Scientist: The target is the YdhG-like domain-containing protein from Acholeplasma laidlawii: MSVKEVVFVAKFESVESYLNSLSGKSLKYVETIRSLILNLNKDIHEYSAYGLLAYKVNGYTCYIGGFANHVGIYGPISDVIKLYKEPLQSYKVSKGTIQFPLDKPLDLMLIEKIIKTSLHL

The starting antibody Fv is: VH: QVQLVQSGAEVKKPGSSVKVSCKASGYIFTDHAIHWVRQAPGQGLEWMGIIIIELSKDYYNQRFKGRVTITADESTSTAYMELSSLRSEDTAVYYCARHDVFSDAYDYWGQGTLVTVSS VL: DIVMTQTPLSLSVTPGQPASISCRSSQSLELSDGKTILHWYLQKPGQSPQLLIYKVSNRASGVPDRFSGSGSGTDFTLKISRVEAEDVGVYYCMQYTHQPITFGQGTKLEIK

Computed backbone of the complex, before any changes:
């Protein structure tokens, strides 16, 4: 898998098969964020789509994924990005995307806020 | 019932652009990616690109890179494909197709839009 | 790009007889977990394509059981056990395992 490029075609039938495609720090960070998400609400549905992990509850969806140099949060999150503009100043942000580099510790408090807001929890 | 209804046929001159619309109904528009596929007269199918609406991401077949732009308007449940710098080889029927996440197949297709490029 | 090669490009079948269409890919379509994203579409005359078979062997909703798909790796087959008049059209295989998505060149089925 190209570690620098977003690969929308990469398909995994299960969460387990997606996680098995990751290694090193990318895997560790994704597993950490995954545990955080699953602890937010018992009704969250987890699945794999578009080469990412998806989390859906009450009609709201967000995605996470691991790559060569970052983990990311994806989805219809433009309002969330706007709301958290100041704490996100040091991160790469674009429409529907927030990137957390692997060479920095995860800011789990910020990530939790972002995901709770995205899922309307 | 799921429907994808495309805009009408167009006749264009070389060097111009065309924008084809694809209005979706009968499902939650943001739950499914939309692909664009074209078919030149008497020819096979050629994938052009995808918009994954929930991710705000669009990806293209590299042979079209720089000429194709795929967008979506959530307020009208409509996807668009714009092809610029038209050539006679771009004469084709253009289809939008709905991506089913679980099968990864196209479960519903638009009716097709004929774009004719002639001088 | 993955090249998808269909054979034959055209076939003419007496109603009630079987038909078989081959699709070969230039590289394996198997994902790391063993799954294969290879689909078959039918385009009837004057219509948009419609899904017949997804992920090698699964019939789409409403597709008669006379249609079946099989194969693995680089070699895939669509079979029609008894061809009917409504089966006329062009059959396309499509791979979604690799970027860019690619189709076979099509197999035209006609009734004798």
């Amino acid at each position: 898998m190209s570690v620098k490029e977003v690969v929308f075609v990469a398909k995994f039938e299960s969460v387990e098969s997606y996680l098995n495609s990751l290694s090193g720090k990318s895997l560790k960070y994704v597993e950490t964020i995954r545990s955080l998400i699953l602890n937010l609400n018992k009704d969250i549905h987890e699945y794999s789509a578009y080469g990412l992990l998806a989390y859906k509850v009450n009609g709201y969806t967000c995605y996470i994924g691991g790559f060569a140099n970052h983990v990311g949060i994806y989805g219809p999150i433009s309002d969330v990005i706007k709301l958290y503009k100041e704490p996100l100043q040091s991160y790469k942000v674009s429409k529907g995307t927030i990137q957390f580099p692997l060479d920095k510790p995860l800011d789990l408090m910020l990530i939790e806020k972002i995901i709770k807001t995205s899922l309307h929890l | 019932q799921v429907q994808l209804v495309q805009s009408g046929a167009e006749v264009k001159k070389p060097g111009s652009s065309v924008k084809v619309s694809c209005k979706a109904s009968g499902y939650i528009f943001t739950d499914h990616a939309i692909h664009w596929v074209r078919q030149a007269p008497g020819q096979g199918l050629e994938w052009m690109g995808i918009i994954i609406i929930e991710l705000s991401k669009d990806y293209y077949n590299q042979r079209f890179k720089g000429r194709v732009t795929i967008t979506a308007d959530e307020s009208t449940s409509t996807a668009y494909m714009e092809l610029s710098s038209l050539r006679s080889e771009d004469t084709a029927v253009y289809y939008c197709a709905r991506h089913d996440v679980f099968s990864d197949a196209y479960d519903y297709w638009g009716q097709g839009t004929l774009v004719t490029v002639s001088s | 790009d993955i090249v998808m090669t269909q054979t034959p490009l055209s076939l003419s079948v007496t109603p009630g007889q079987p038909a078989s269409i081959s699709c070969r890919s230039s590289q394996s379509l198997e994902l790391s977990d063993g799954k294969t994203i290879l689909h078959w579409y039918l385009q009837k005359p004057g219509q948009s394509p419609q899904l017949l078979i997804y992920k090698v062997s699964n019939r789409a909703s409403g597709v008669p059981d006379r249609f079946s798909g099989s194969g693995s790796g680089t070699d895939f087959t669509l079979k029609i056990s008894r061809v009917e008049a409504e089966d006329v059209g062009v059959y396309y295989c499509m791979q979604y395992t690799h970027q860019p998505i690619t189709f076979g060149q099509g197999t035209k089925l006609e009734i004798k």

Colleague: All structures and binding effects here are computed estimates, with no experimental test behind them.

Scientist: Take each chain as numbered sequentially, with H: for heavy, L: for light and no prefix for the target. Does the L:D33N variant lose affinity?

Colleague: Yes, predicted affinity is lost. In CDR-L1, L:Asp33 rests against Ser17 and hydrogen-bonds to it, whereas the asparagine only grazes Phe12. The carboxylate is probably the better acceptor for that serine. The starting design remains the template.

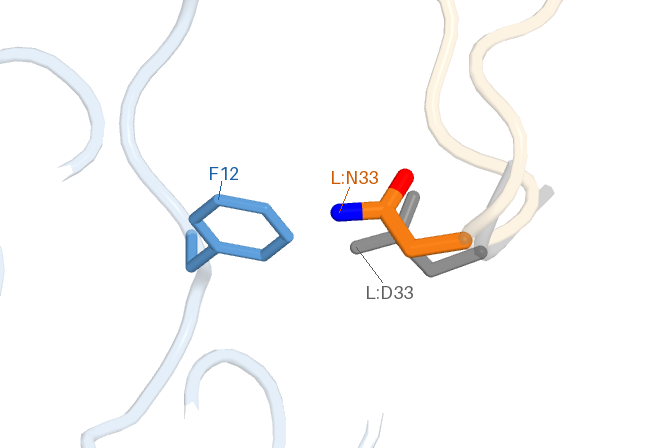
L:D33N near Phe12, with the old binder laid onto the new pose, the old side chain gray, the new one orange and the target blue. Each close-up shows one of several predicted models, with close polar atoms joined by dashes; the description keeps to bonds found in a majority of the models.

Scientist: Is H:D104N likely to make the binder stickier?

Colleague: Yes, it is predicted to be stickier. H:Asp104 in CDR-H3 lies against Lys11, while the asparagine hydrogen-bonds to Glu13, and L:Tyr96 gains contact with Ala10. A neutral hydrogen-bond donor plausibly suits the neighborhood of Glu13 better than another negative charge. This becomes the template.

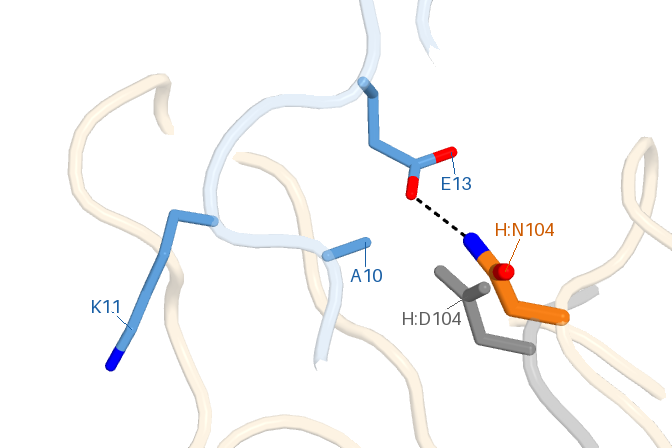
H:D104N with target residues Ala10, Lys11 and Glu13.

Scientist: Is the H:H32F + H:I52T + L:L31Y variant a weaker or stronger partner?

Colleague: Much weaker, the prediction suggests. In the template, H:His32 skims Tyr50, H:Ile52 sits against Phe8 and Tyr50, and L:Leu31 meets Lys11. The variant cannot be placed reliably, so its contacts are unknown. Threonine may offer the two rings too little nonpolar surface, but any of the edits could be responsible.

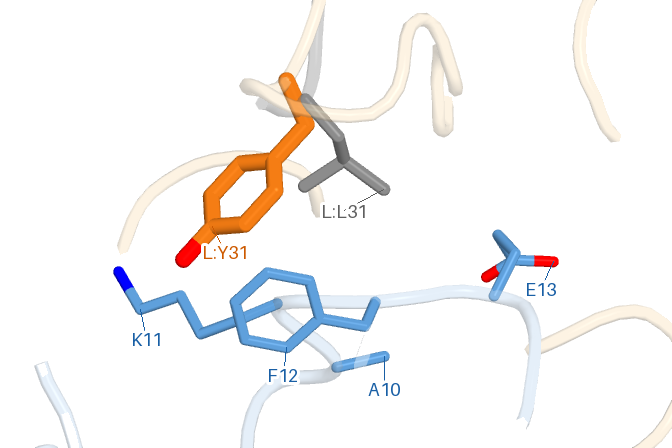
L:L31Y beside Ala10, Lys11, Phe12 and Glu13, with the variant laid onto the template's pose.

Scientist: Is L:S32N an upgrade?

Colleague: No, more of a predicted sidegrade. L:Ser32 in CDR-L1 brushes Lys11 and Phe12. The longer asparagine settles against Phe12 without evident benefit, so the template keeps serine.

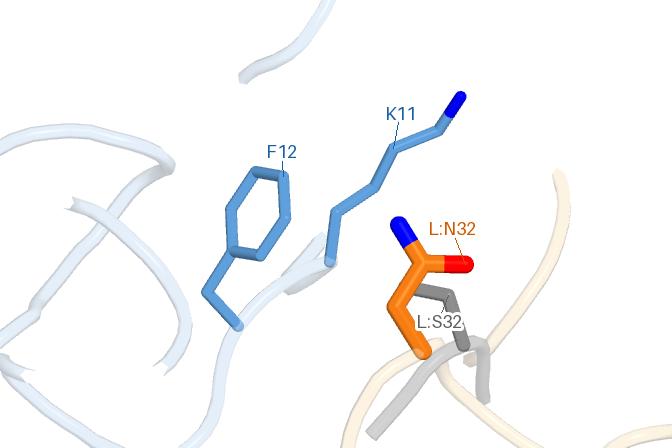
L:S32N with target residues Lys11 and Phe12.

Scientist: Identify the impact of H:I52Y + H:L55R + H:S56R on binding strength.

Colleague: Predicted binding strength falls sharply. In the template's CDR-H2, H:Ile52 contacts Phe8 and Tyr50, H:Leu55 nestles among Tyr50, Leu52, Tyr63 and Tyr74, and H:Ser56 meets Lys95. No dependable arrangement emerges for the variant. Extra bulk and positive charge may fit poorly against an aromatic patch bordered by lysine.

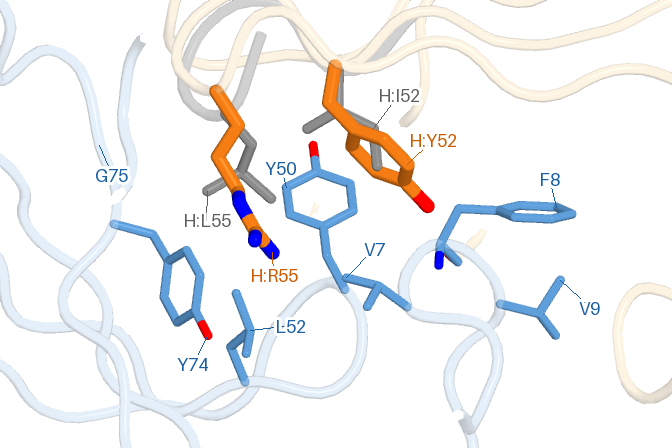
H:L55R and H:I52Y near Phe8, Tyr50, Leu52 and Tyr74, with the variant laid onto the template's pose.

Scientist: Does the H:H99Y + L:K35N + L:H98D variant lose affinity?

Colleague: No, it gains predicted affinity and becomes the template. H:Tyr99 leans on Tyr50, as the histidine does. L:Asn35 hydrogen-bonds to Glu13, which the lysine merely touches, and L:Asp98 grazes Val9, where the histidine has no lasting contact. Elsewhere, H:Lys57 reaches Val6 and Tyr74, and H:Tyr59 bonds to the Val6 backbone, while L:Asp33 loses its packing with Ser17 and L:Tyr96 leaves Ala10. The new hydrogen bonds may help, but this round singles out no edit.

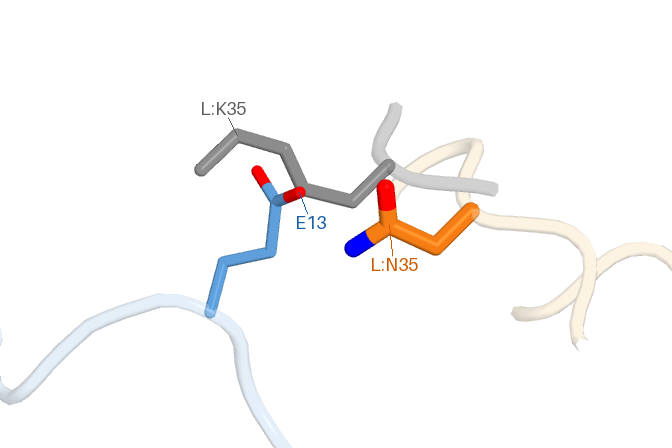
L:K35N with target residue Glu13.

Scientist: Is H:K57M likely to make the binder stickier?

Colleague: Yes, tighter binding is expected. H:Lys57 in CDR-H2 touches Val6 and Tyr74 and hydrogen-bonds to Thr97, whereas methionine lies against Lys4 and Val7. H:Leu55 trades Leu52 for Val7, the H:Asp58 backbone bonds to Lys4, and H:Tyr59 moves its hydrogen bond from the Val6 backbone to that of Lys4. L:Tyr96 loses Val9. A flexible, uncharged side chain seems to help the loop settle against the target's N-terminal helix. The edit joins the template.

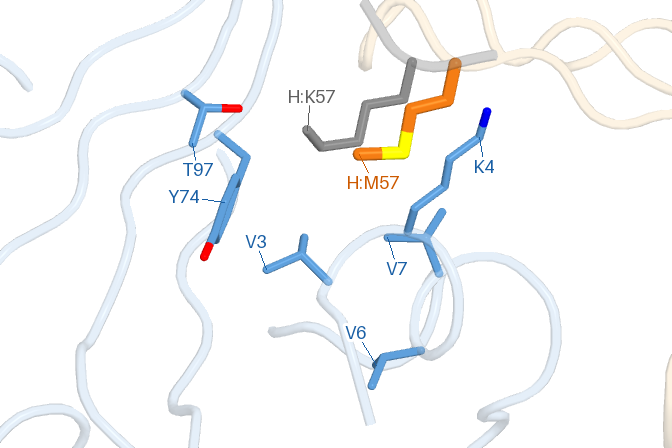
H:K57M with target residues Lys4, Val6, Val7, Tyr74 and Thr97.

Scientist: Is H:E54K + H:L55V + L:Y96L a weaker or stronger partner?

Colleague: Far weaker, it appears from the modeling. H:Glu54 hydrogen-bonds to Thr61 and Tyr63, H:Leu55 contacts Val7 and the tyrosine cluster, and L:Tyr96 in CDR-L3 engages Phe8 and Lys11 through both packing and hydrogen bonds. Reversing a charge, shortening a leucine and removing a ring could each hurt, but the variant's placement is too uncertain to tell.

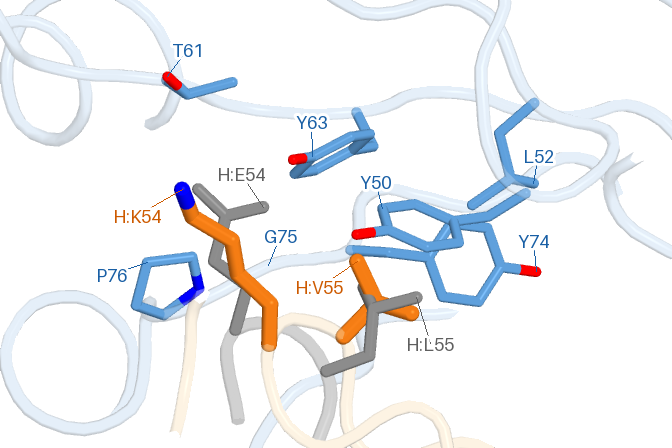
H:L55V and H:E54K with target residues Tyr50, Thr61, Tyr63 and Tyr74.

Scientist: Is L:L31N + L:D33K + L:I37Q an upgrade?

Colleague: No, a predicted downgrade. L:Leu31 and L:Ile37 both press against Lys11, while L:Asn31 has no stable partner and L:Gln37 hardly reaches it. L:Lys33 touches Phe12 in place of the aspartate's bonds to Ser17 and the Glu13 backbone. H:Leu55 and H:Met57 also slip off Val7. I infer that the long hydrocarbon stem of Lys11 prefers nonpolar neighbors, though losing the aspartate could also explain the result.

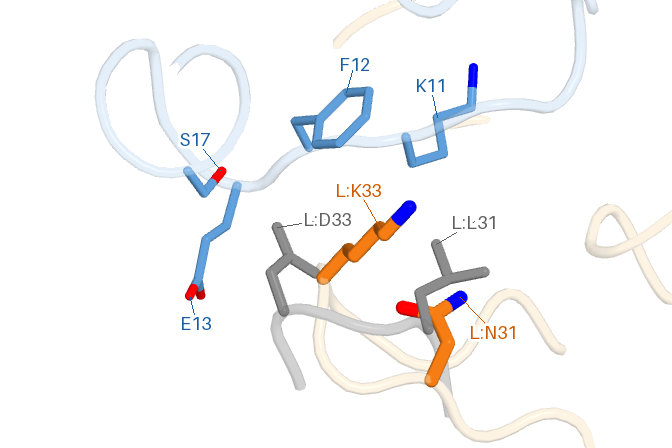
L:D33K and L:L31N with target residues Lys11, Phe12, Glu13 and Ser17.

Scientist: What is the impact of H:D31Q + H:Y59V + L:D33T on binding strength?

Colleague: Computed binding strength decreases. In CDR-H1, the salt bridge from H:Asp31 to Lys56 gives way to a glutamine hydrogen bond with the Gly59 backbone. H:Val59 still touches Lys4 and Phe8 but lacks the tyrosine's bond to the Lys4 backbone. L:Thr33 exchanges Glu13 and Ser17 for Phe12 and a bond to the Lys11 backbone. Together, the new contacts apparently fail to repay the old.

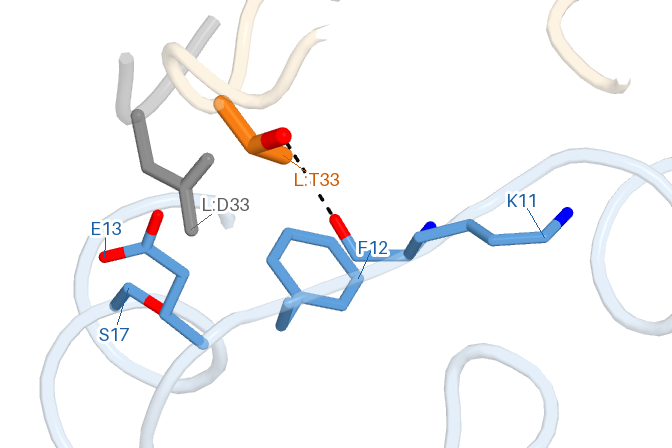
L:D33T with target residues Lys11, Phe12, Glu13 and Ser17.

Scientist: Does the L:L31F variant lose affinity?

Colleague: Yes, modeled affinity drops. Both side chains lie against Lys11, so the local contact does not explain it. Farther away, H:Met57 leaves Lys4 and Val7 for Val6, H:Leu55 loses Val7, H:Tyr59 bonds to the Val6 backbone and L:Tyr96 regains Val9. The bulkier ring may change how the helix is seated.

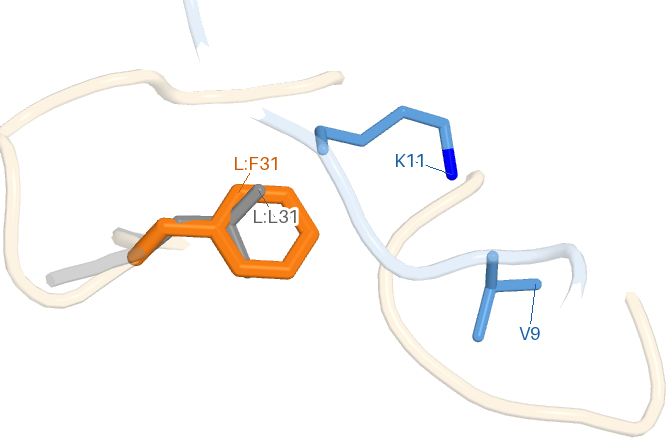
L:L31F with target residues Val9 and Lys11.

Scientist: Is H:M57Q + L:N35K + L:Q99K likely to make the binder stickier?

Colleague: No, it is predicted to be less sticky. H:Gln57 meets Val6 instead of Lys4 and Val7. The restored L:Lys35 touches Glu13 without the asparagine's hydrogen bond, and L:Lys99 keeps the glutamine's contact with Phe8. H:Leu55 and H:Tyr59 also switch to Val6. That shift resembles the previous round's and may contribute, though no edit is isolated.

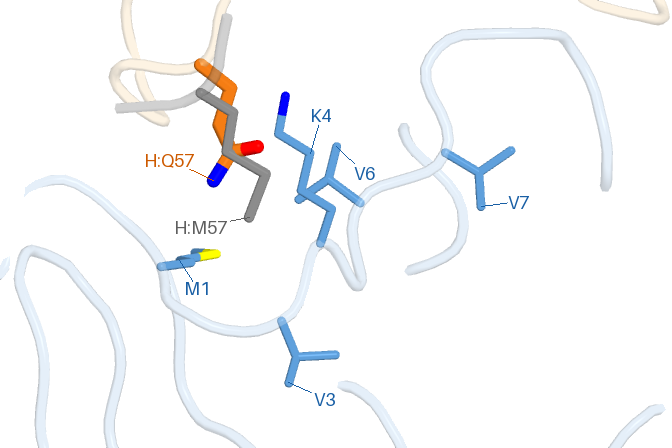
H:M57Q with target residues Lys4, Val6 and Val7.

Scientist: Is H:L55V + H:Y59W + H:V101Y a weaker or stronger partner?

Colleague: Much weaker, by prediction. In the template, H:Leu55 spans Val7 and the tyrosines, H:Tyr59 holds Lys4 and Phe8, and H:Val101 in CDR-H3 fits against Ala49 and Tyr50. Shrinking one while enlarging the others may spoil the fit, but there is no trustworthy model of the new complex.

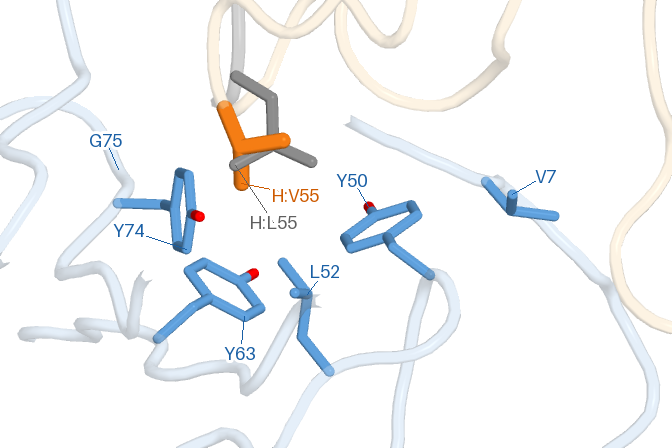
H:L55V with target residues Val7, Tyr50, Tyr63 and Tyr74.

Scientist: Is H:M57N + H:Y99R + H:N104E an upgrade?

Colleague: No, a large predicted downgrade. H:Met57 rests on Lys4 and Val7, H:Tyr99 on Tyr50, and H:Asn104, in this template, on Lys11. The variant's position is unresolved. It gives up nonpolar and aromatic surface and returns an acid to the vicinity of Glu13, any of which might be costly.

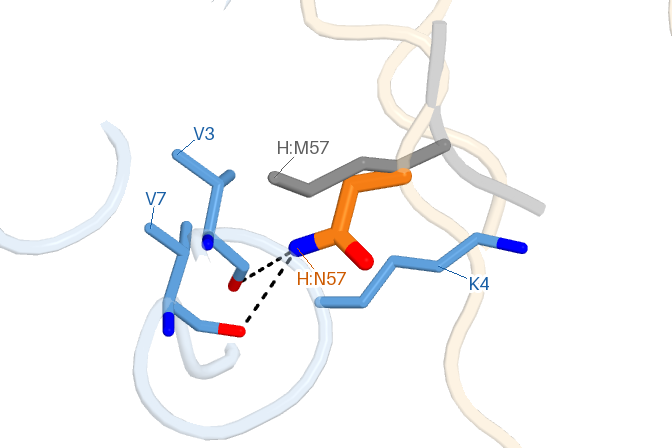
H:M57N with target residues Val3, Lys4 and Val7.

Scientist: Identify the impact of H:I50Y on binding strength.

Colleague: Predicted binding strength decreases greatly. H:Ile50 in CDR-H2 supports Phe8, whereas the tyrosine only brushes Val7. H:Ala33 gains contact with the target's Tyr50, but framework residue H:Trp47 loses Phe8, H:Leu55 loses Val7 and H:Asp58 loses its bond to Lys4. The new ring probably crowds the space Phe8 needs and displaces the helix.

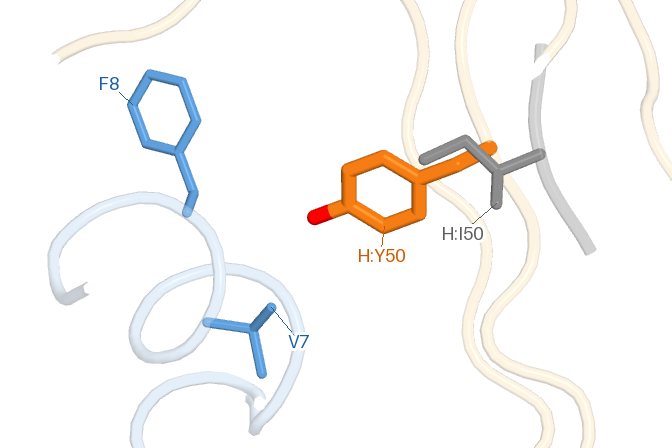
H:I50Y with target residues Val7 and Phe8.

Scientist: Which design is best overall?

Colleague: The template carrying H:K57M + H:H99Y + H:D104N + L:K35N + L:H98D. It is predicted to bind far better than the start, with a confidently modeled interface. Its sequence is: VH: QVQLVQSGAEVKKPGSSVKVSCKASGYIFTDHAIHWVRQAPGQGLEWMGIIIIELSMDYYNQRFKGRVTITADESTSTAYMELSSLRSEDTAVYYCARYDVFSNAYDYWGQGTLVTVSS VL: DIVMTQTPLSLSVTPGQPASISCRSSQSLELSDGNTILHWYLQKPGQSPQLLIYKVSNRASGVPDRFSGSGSGTDFTLKISRVEAEDVGVYYCMQYTDQPITFGQGTKLEIK

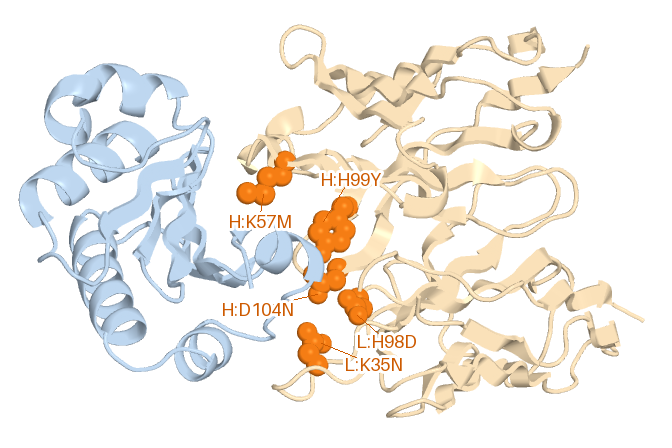
The whole final complex, with the target pale blue, the binder pale orange and side chains that differ from the start as orange spheres.

Scientist: What does this target want from a binder?

Colleague: The predictions favor a close, largely nonpolar fit around the N-terminal helix and the tyrosine patch. H:Trp47, H:Ile50, H:Tyr59 and L:Tyr96 surround Phe8, and uncharged H:Met57 covers Lys4 and Val7. Aliphatic H:Ile52, H:Leu55 and H:Val101 join aromatic H:Tyr99 against Tyr50, while L:Leu31 and L:Ile37 flank Lys11.

Among polar contacts, the favored design pairs acidic H:Asp31 with Lys56, H:Glu54 with Thr61 and Tyr63, and L:Asp33 with Ser17. Glu13 receives a hydrogen bond from L:Asn35 and a salt bridge from L:Lys55, with neutral H:Asn104 nearby.

Single edits argue for keeping H:Met57, H:Asn104 and the charge on L:Asp33, and against aromatic replacements for H:Ile50 or L:Leu31. The predictions also discourage shortening or charging H:Leu55, though that evidence comes only from combined edits.